Q: The target is a RES domain-containing protein, possibly just one domain of it: MHVFRIALAKYATKLFASGRAARWNPNDVEVIYSAGSRSLACLENVVHRNQIGLNQSFQVMTIEIPDDIRIIPVDIKKLPGNWIEYHNIPLTQKIGEDWINEGKSAILKVPSSIITAEYNYLINPNHPDFKSIKLLKSEPFVFDRRIKS

The starting design is a 75-residue minibinder: SMREIFERMMRELRRVKASGEPLADWVDRKARQNPGYLSRELNRSFDLYLATGGNEGAWEIFAALARLALRRAAQ

Predicted structure:
Amino acid sequence: MHVFRIALAKYATKLFASGRAARWNPNDVEVIYSAGSRSLACLENVVHRNQIGLNQSFQVMTIEIPDDIRIIPVDIKKLPGNWIEYHNIPLTQKIGEDWINEGKSAILKVPSSIITAEYNYLINPNHPDFKSIKLLKSEPFVFDRRIKS
Amino acid sequence: SMREIFERMMRELRRVKASGEPLADWVDRKARQNPGYLSRELNRSFDLYLATGGNEGAWEIFAALARLALRRAAQ
Repeated sequence: MHVFRIALAKYATKLFASGRAARWNPNDVEVIYSAGSRSLACLENVVHRNQIGLNQSFQVMTIEIPDDIRIIPVDIKKLPGNWIEYHNIPLTQKIGEDWINEGKSAILKVPSSIITAEYNYLINPNHPDFKSIKLLKSEPFVFDRRIKS
Repeated sequence: SMREIFERMMRELRRVKASGEPLADWVDRKARQNPGYLSRELNRSFDLYLATGGNEGAWEIFAALARLALRRAAQ
């Protein structure tokens, strides 16, 4: 299957995790975030960047997850109804950290906080199966100013 | 086909513009009437924007849908 990431051109040449805290990982826990669709990957940048930040050179990264790679899902029905809210980020970070520490898959499938019925695919770069996950291509992309105006 | 989807999308955009209805209102009405419309048309319009090398009509539709998606996520 294919999953997607839209990143600054400088950072789009390899699959890399900074270890910076995000919704599903605490600080110093390496997780690569990808989206189930290119449009979701785009909206993630729109949510997290101001107009100046969007006025840069981006690449659309296409990532291949081989069909034999185990994917562990997080069931949205087992999350509190307000799981997206900022004060619940420690809850989702704990889920991601436990997944990393248990090491049972290279991929965690989580519900999107932006588009209902879409998913993010979290990639553990330290799992043995990571070597089979490949960056297939990166294609230039530029935001049009009208998305935030 | 991708070309057929693009031509239909541009025809729809032209019809909405000719009607005088704001595009934001049109996509909101379509999304309320059709479960799955928002996700499907976000994907279609963005994929067309990429495939056409930056077609302005495809972006215009995508941006209207994106604003709707972000408004719903903030509720």

Where do they meet?

A: Binder helices 3 and 4 lie against a site that combines hydrophobic target residues, including Leu43, Ile114, Ile115, Phe141 and Ile147, with polar ones such as Ser37, Arg38, Ser39, Glu118 and Arg146. Every structure and change in binding described here is computed, not measured.

Q: Can I order F46D with L70Y without worrying about losing binding?

A: No, predicted binding drops sharply. Binder Phe46, on helix 3, sits among target Ile6, Arg38, Ser39, Cys42 and Phe141, while Leu70, on helix 4, only grazes the target. The variant cannot be placed reliably. Burying a charge where a ring was is a plausible cause, though the tyrosine may contribute. The starting design remains the current lead.

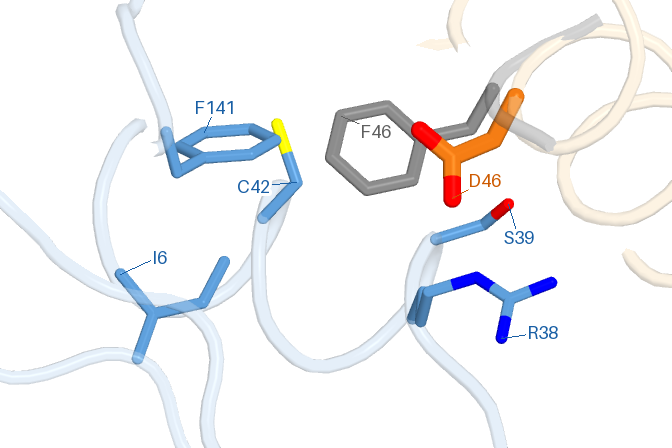
F46D is shown with target Ile6, Arg38, Ser39, Cys42 and Phe141, the old side chain in gray, the new in orange and the target in blue. In every panel, a dashed line is a polar contact in that particular model; some don't hold up in repeat predictions, and the text doesn't count them.

Q: Is binding impaired by R44Q with A69L?

A: Yes, it is predicted to weaken, so neither is kept. Binder position 44 makes no lasting contact either way. On helix 4, Ala69 skims target Leu43 and Ile114, whereas leucine rests against target Ile114 and Ile115. Binder Leu42 also trades target Leu43 for Ser39. These contacts do not clearly explain the decline.

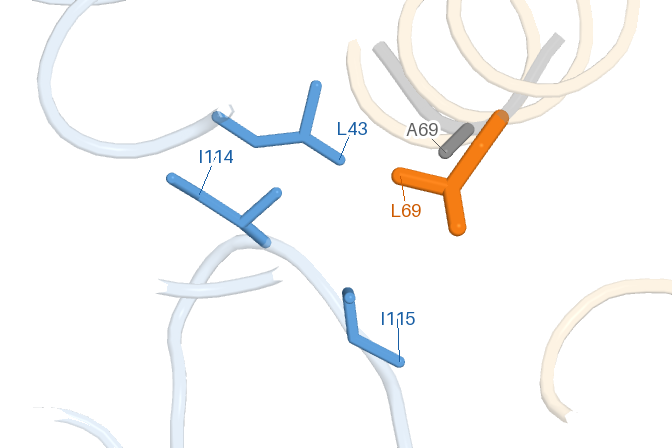
A69L is shown with target Leu43, Ile114 and Ile115.

Q: Is the variant with D47S and F62L a stronger binder?

A: No, it is modelled as much weaker, with no dependable bound arrangement. Binder Asp47 forms a salt bridge with target Arg38, and binder Phe62 lies against target Ser39, Cys42 and Ile147. Serine removes the charge and leucine offers less surface, so either could be responsible.

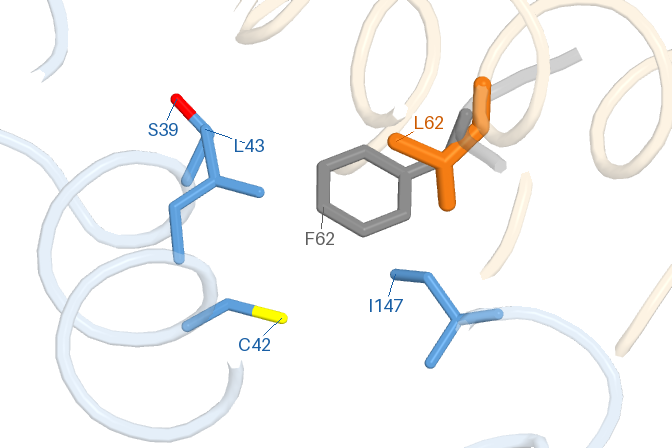
F62L is shown with target Ser39, Cys42, Leu43 and Ile147.

Q: In which direction do W59Y and A69W push binding?

A: Steeply downward in the prediction, which leaves the binder's placement uncertain. Binder Trp59 spreads across target Phe141, Phe143, Asp144 and Ile147. Tyrosine may cover that patch less fully, and tryptophan may be too bulky at position 69.

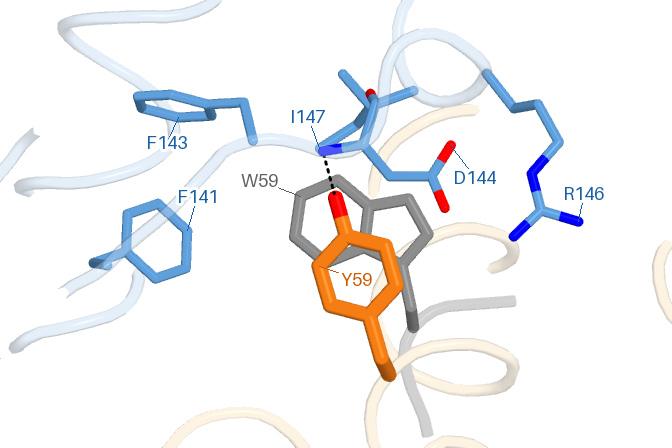
W59Y is shown with target Phe141, Phe143, Asp144, Arg146 and Ile147.

Q: Can I order F6M with A58L and expect to keep binding?

A: Yes, binding is predicted to improve, and this becomes the current lead. Neither binder position, 6 on helix 1 or 58 on helix 4, holds a target contact before or after. An effect on the binder's own packing is possible, but the interface offers no explanation.

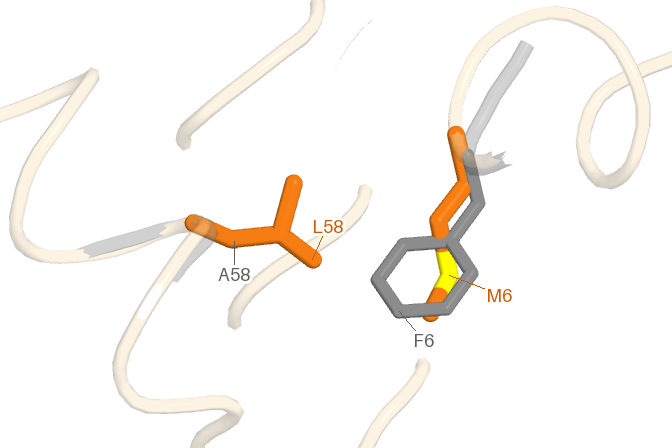
F6M and A58L are shown, with no target residue near enough to draw.

Q: Do S39R and Y49I impair binding?

A: Not at all; predicted binding is enhanced, and both join the current lead. Binder Ser39 hydrogen-bonds to target Glu118. Arginine makes a salt bridge there and also lies along target Ile115 and Ala117. Binder position 49 gives up its contact with target Phe141, while binder Glu56 and Ala63 settle against target Arg146. A long, positive side chain seems to suit the loop bearing the glutamate, though its share of the gain is not isolated.

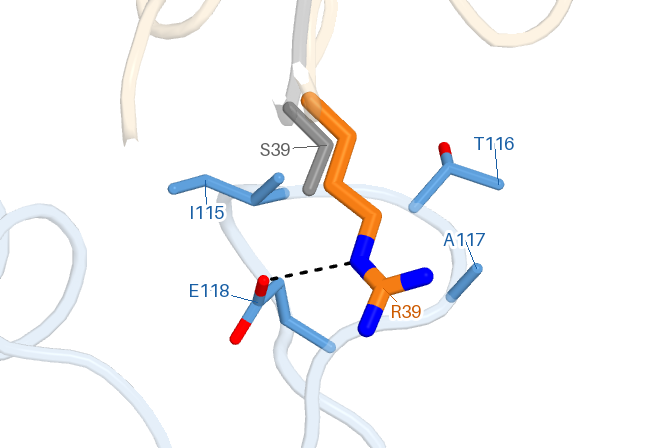
S39R is shown with target Ile115, Thr116, Ala117 and Glu118.

Q: Does F46T with L50W make a stronger binder?

A: No, a far weaker one is predicted. At binder position 46, threonine keeps target Arg38 and Ser39 but loses Ile6, Cys42 and Phe141. At position 50, tryptophan adds target Val60 and Glu139 to leucine's Arg38 and Phe141. The wider contact apparently cannot make up for the missing phenyl ring, or brings a cost of its own.

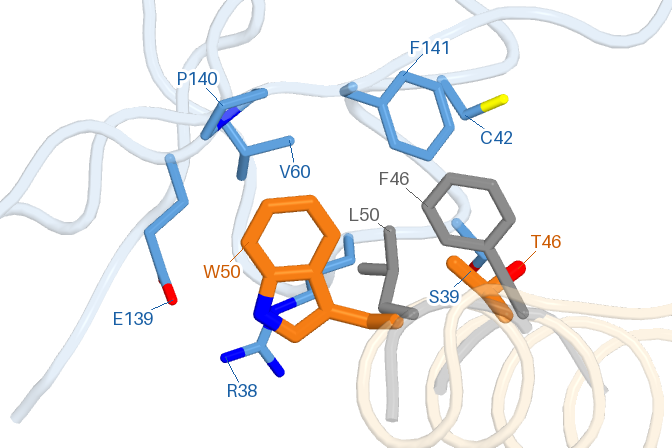
F46T and L50W are shown with target Arg38, Ser39, Cys42, Val60, Glu139, Pro140 and Phe141.

Q: Which way do L42N and A66V move binding?

A: Far downward, by prediction, and no convincing complex emerges. Binder Leu42 nestles against target Leu43 and Ile115, greasy neighbours that probably suit a polar amide poorly. Binder Ala66 only brushes target Leu43 and Ile147, but valine is wider and less comfortable in a helix, so it may also matter.

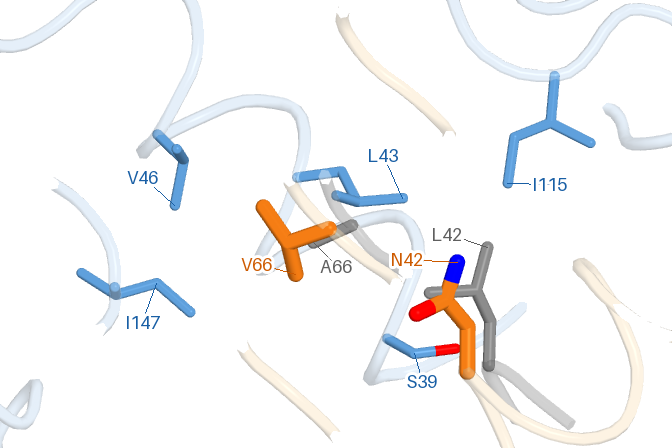
L42N and A66V are shown with target Ser39, Leu43, Val46, Ile115 and Ile147.

Q: Can I order E56D with A69M without sacrificing binding?

A: Yes, binding is expected to improve, and the current lead takes on both. Binder Asp56 preserves glutamate's salt bridge with target Arg146. Binder Met69 reaches target Leu43 and Ile115, where alanine made only glancing contact with the site, and binder Leu42 shifts from target Leu43 to Ser39. Flexible methionine may adapt well to this hydrophobic patch, although the shorter acid could help too.

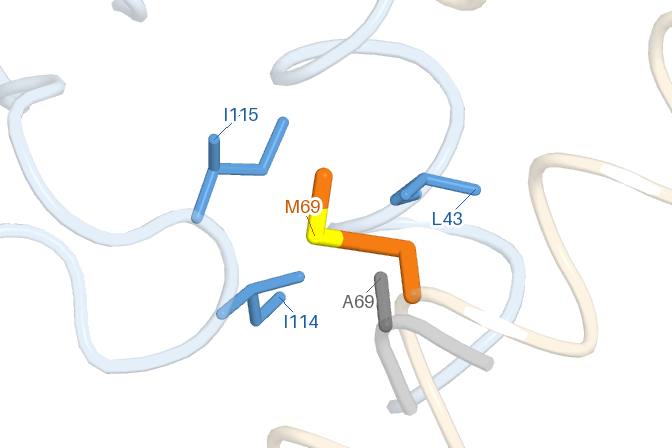
A69M is shown with target Leu43, Ile114 and Ile115.

Q: Is binding impaired by D56E with A66L?

A: Yes, severely in the prediction, which finds no trustworthy docking. D56E restores a glutamate that paired with target Arg146 in the previous lead, so suspicion falls on A66L. Binder Ala66 lightly meets target Leu43 and Ile147, and there may be no room for a larger residue.

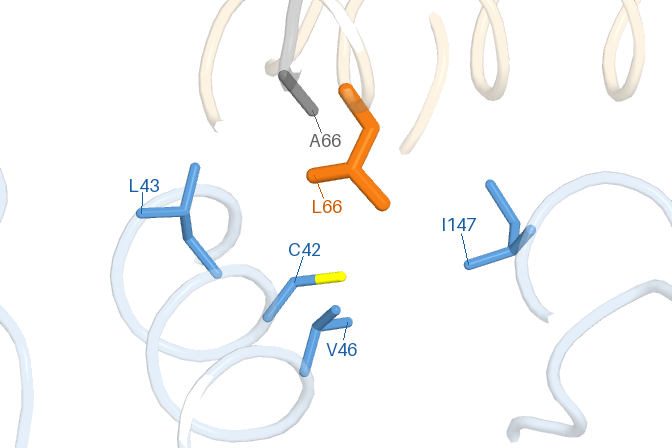
A66L is shown with target Cys42, Leu43, Val46 and Ile147.

Q: Is the variant with R67L and A73L a stronger binder?

A: No, it is predicted to be weaker. Binder Arg67 hydrogen-bonds to target Ser149 and the backbone of target Arg146. Leucine's side chain cannot do that and hardly reaches Arg146. Binder position 73 touches target Ile114 either way, while binder Met69 loses target Leu43. The missing hydrogen bonds are a plausible cost.

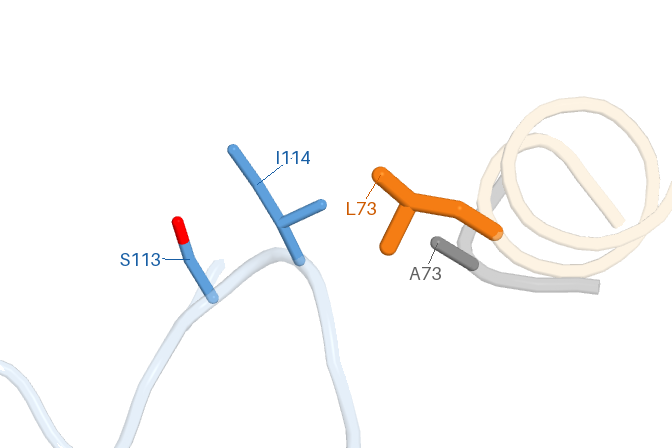
A73L is shown with target Ser113 and Ile114.

Q: In which direction do M69Y and L70M push binding?

A: Sharply downward, as modelled. At binder position 69, tyrosine keeps target Ile115 but loses Leu43, and position 70 exchanges target Leu43 and Val47 for Val46. Binder Asn43 also loses its hydrogen bond to target Ser37, and binder Trp59 and Ala73 part from target Arg146 and Ile114, respectively. The pair may alter how both helices sit.

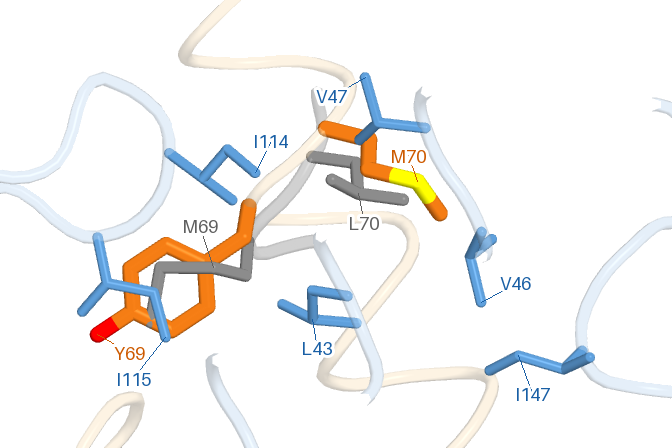
M69Y and L70M are shown with target Leu43, Val46, Val47, Ile114, Ile115 and Ile147.

Q: Can I order R39L with A73I without worrying about binding?

A: No, binding is expected to drop. Leucine at binder position 39 still touches target Glu118 but loses the salt bridge and target Ile115. Binder Ile73 meets target Ile114, as alanine does. Some contacts form elsewhere, but binder Asn43 loses target Ser37 and binder Met69 loses target Leu43. Either mutation could contribute.

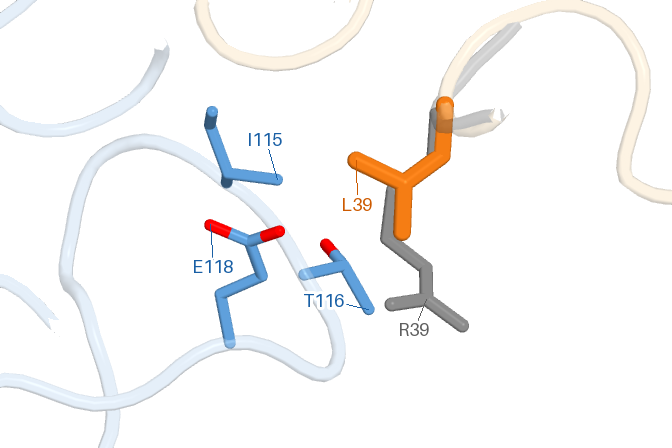
R39L is shown with target Ile115, Thr116 and Glu118.

Q: Does binding suffer with L42Q and D47Y?

A: Yes, the predicted loss is large, and the bound geometry is unresolved. Glutamine puts a polar group where binder Leu42 meets target Ser39 and Ile115, and tyrosine removes the charge that pairs with target Arg38. Both plausibly hurt, consistent with the earlier variants at these positions.

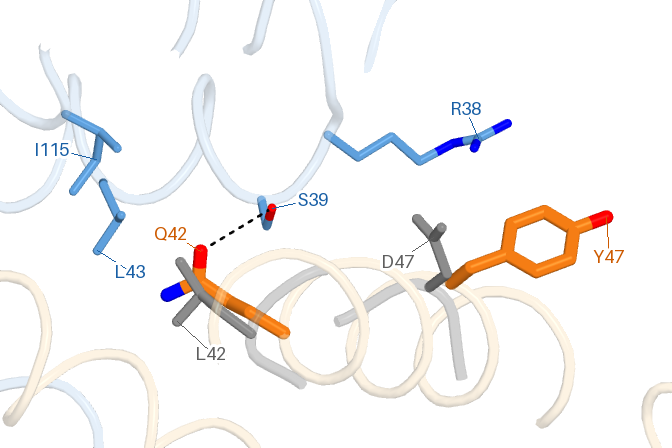
L42Q and D47Y are shown with target Arg38, Ser39, Leu43 and Ile115.

Q: Do L42E and F46V give a stronger binder?

A: No, a much weaker one is predicted, with no reliable fit to the site. Glutamate would bring a charge beside target Ile115, and valine is probably too short to fill the space that binder Phe46 occupies between target Ile6, Cys42 and Phe141.

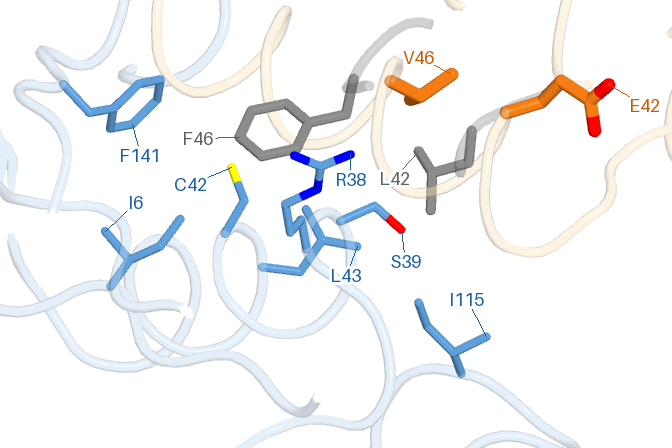
F46V and L42E, laid onto the earlier design's pose, are shown with target Ile6, Arg38, Ser39, Cys42, Leu43, Ile115 and Phe141.

Q: Where does R39L with L50V push binding?

A: Nowhere much; predicted binding stays about level, and the current lead is unchanged. Binder Leu39 lacks the salt bridge but this time keeps both target Ile115 and Glu118. Binder Val50 retains target Arg38 and swaps Phe141 for Val60. This suggests the Glu118 salt bridge is dispensable, and that A73I contributes to the earlier drop, unless valine compensates here.

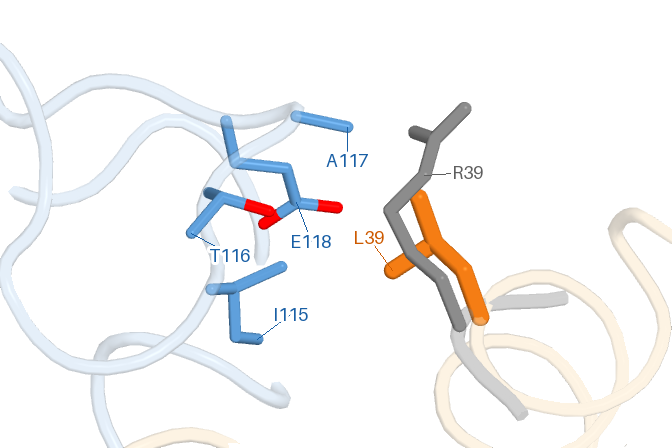
R39L is shown with target Ile115, Thr116, Ala117 and Glu118.

Q: Can I order N43D with D56E and count on keeping binding?

A: No, computed binding falls steeply. Binder Asn43 hydrogen-bonds to target Ser37, Ser39 and Glu118, and aspartate keeps only the bond to target Ser39. Binder Glu56 still pairs with target Arg146, but binder Trp59 loses target Arg146 and Ile147. N43D is the likelier cause, since it replaces a hydrogen-bond donor with a negative charge beside the target's glutamate.

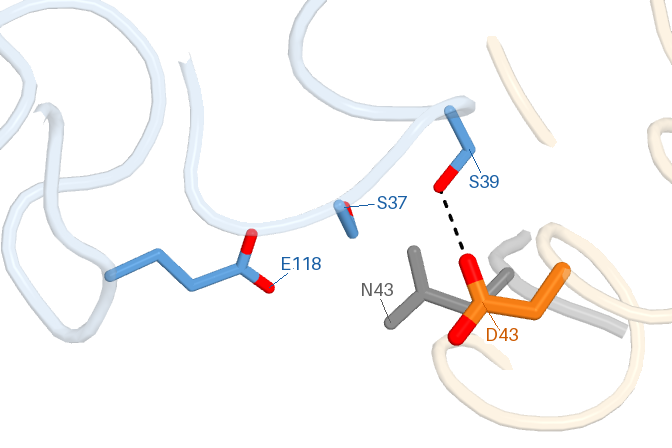
N43D is shown with target Ser37, Ser39 and Glu118.

Q: Is binding impaired by E60H with F62Y?

A: Yes, heavily, according to a prediction that yields no credible complex. Binder Glu60 only skirts target Arg146, whereas binder Phe62 presses against target Cys42 and Ile147. Tyrosine's hydroxyl may lack room or a partner there, though the histidine cannot be excluded as a cause.

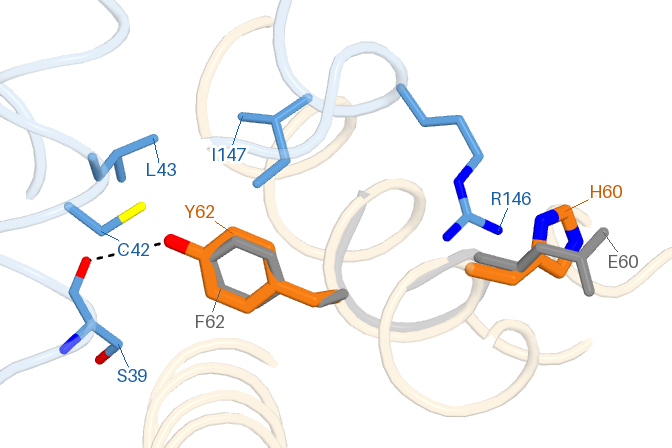
F62Y and E60H are shown with target Ser39, Cys42, Leu43, Arg146 and Ile147.

Q: Which design comes out best overall?

A: The one carrying F6M, S39R, Y49I, E56D, A58L and A69M. It is predicted to bind far better than the start, and its interface is modelled with confidence.

Its sequence is: SMREIMERMMRELRRVKASGEPLADWVDRKARQNPGYLRRELNRSFDLILATGGNDGLWEIFAALARLMLRRAAQ

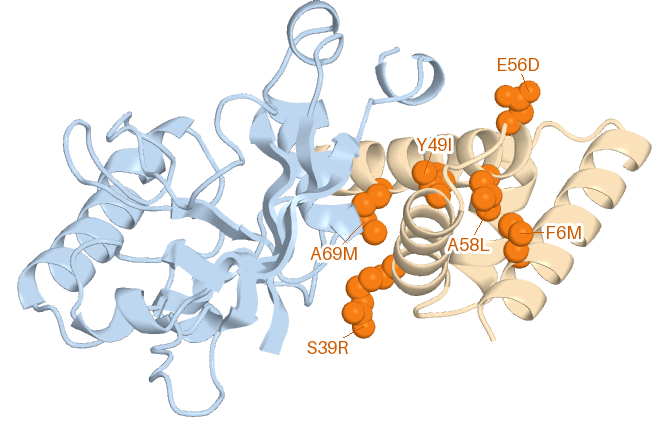
The whole final complex is shown with the target pale blue, the binder pale orange and side chains that differ from the start as orange spheres.

Q: So what does this target want from a binder?

A: The mutations come in pairs, so single-position preferences are inferences. The predictions favor an aromatic core of binder Phe46, Trp59 and Phe62 over target Cys42, Phe141 and Ile147. Beside it, they favor nonpolar binder Leu42, Met69 and Leu70 around target Leu43 and Ile115, with small alanines at 66 and 73.

Among polar contacts, they favor binder Asn43 for target Ser37, Ser39 and Glu118, binder Asp47 for target Arg38, an acid at binder position 56 for target Arg146, and binder Arg67 for that arginine's backbone. Binder position 39 takes arginine well, although leucine is tolerated there alongside L50V.

On the binder, the predictions argue against shrinking the aromatics, adding a hydroxyl at 62, making 42 polar, putting an acid at 43 or removing the one at 47, enlarging 66 or 73, and placing a bulky ring at 69.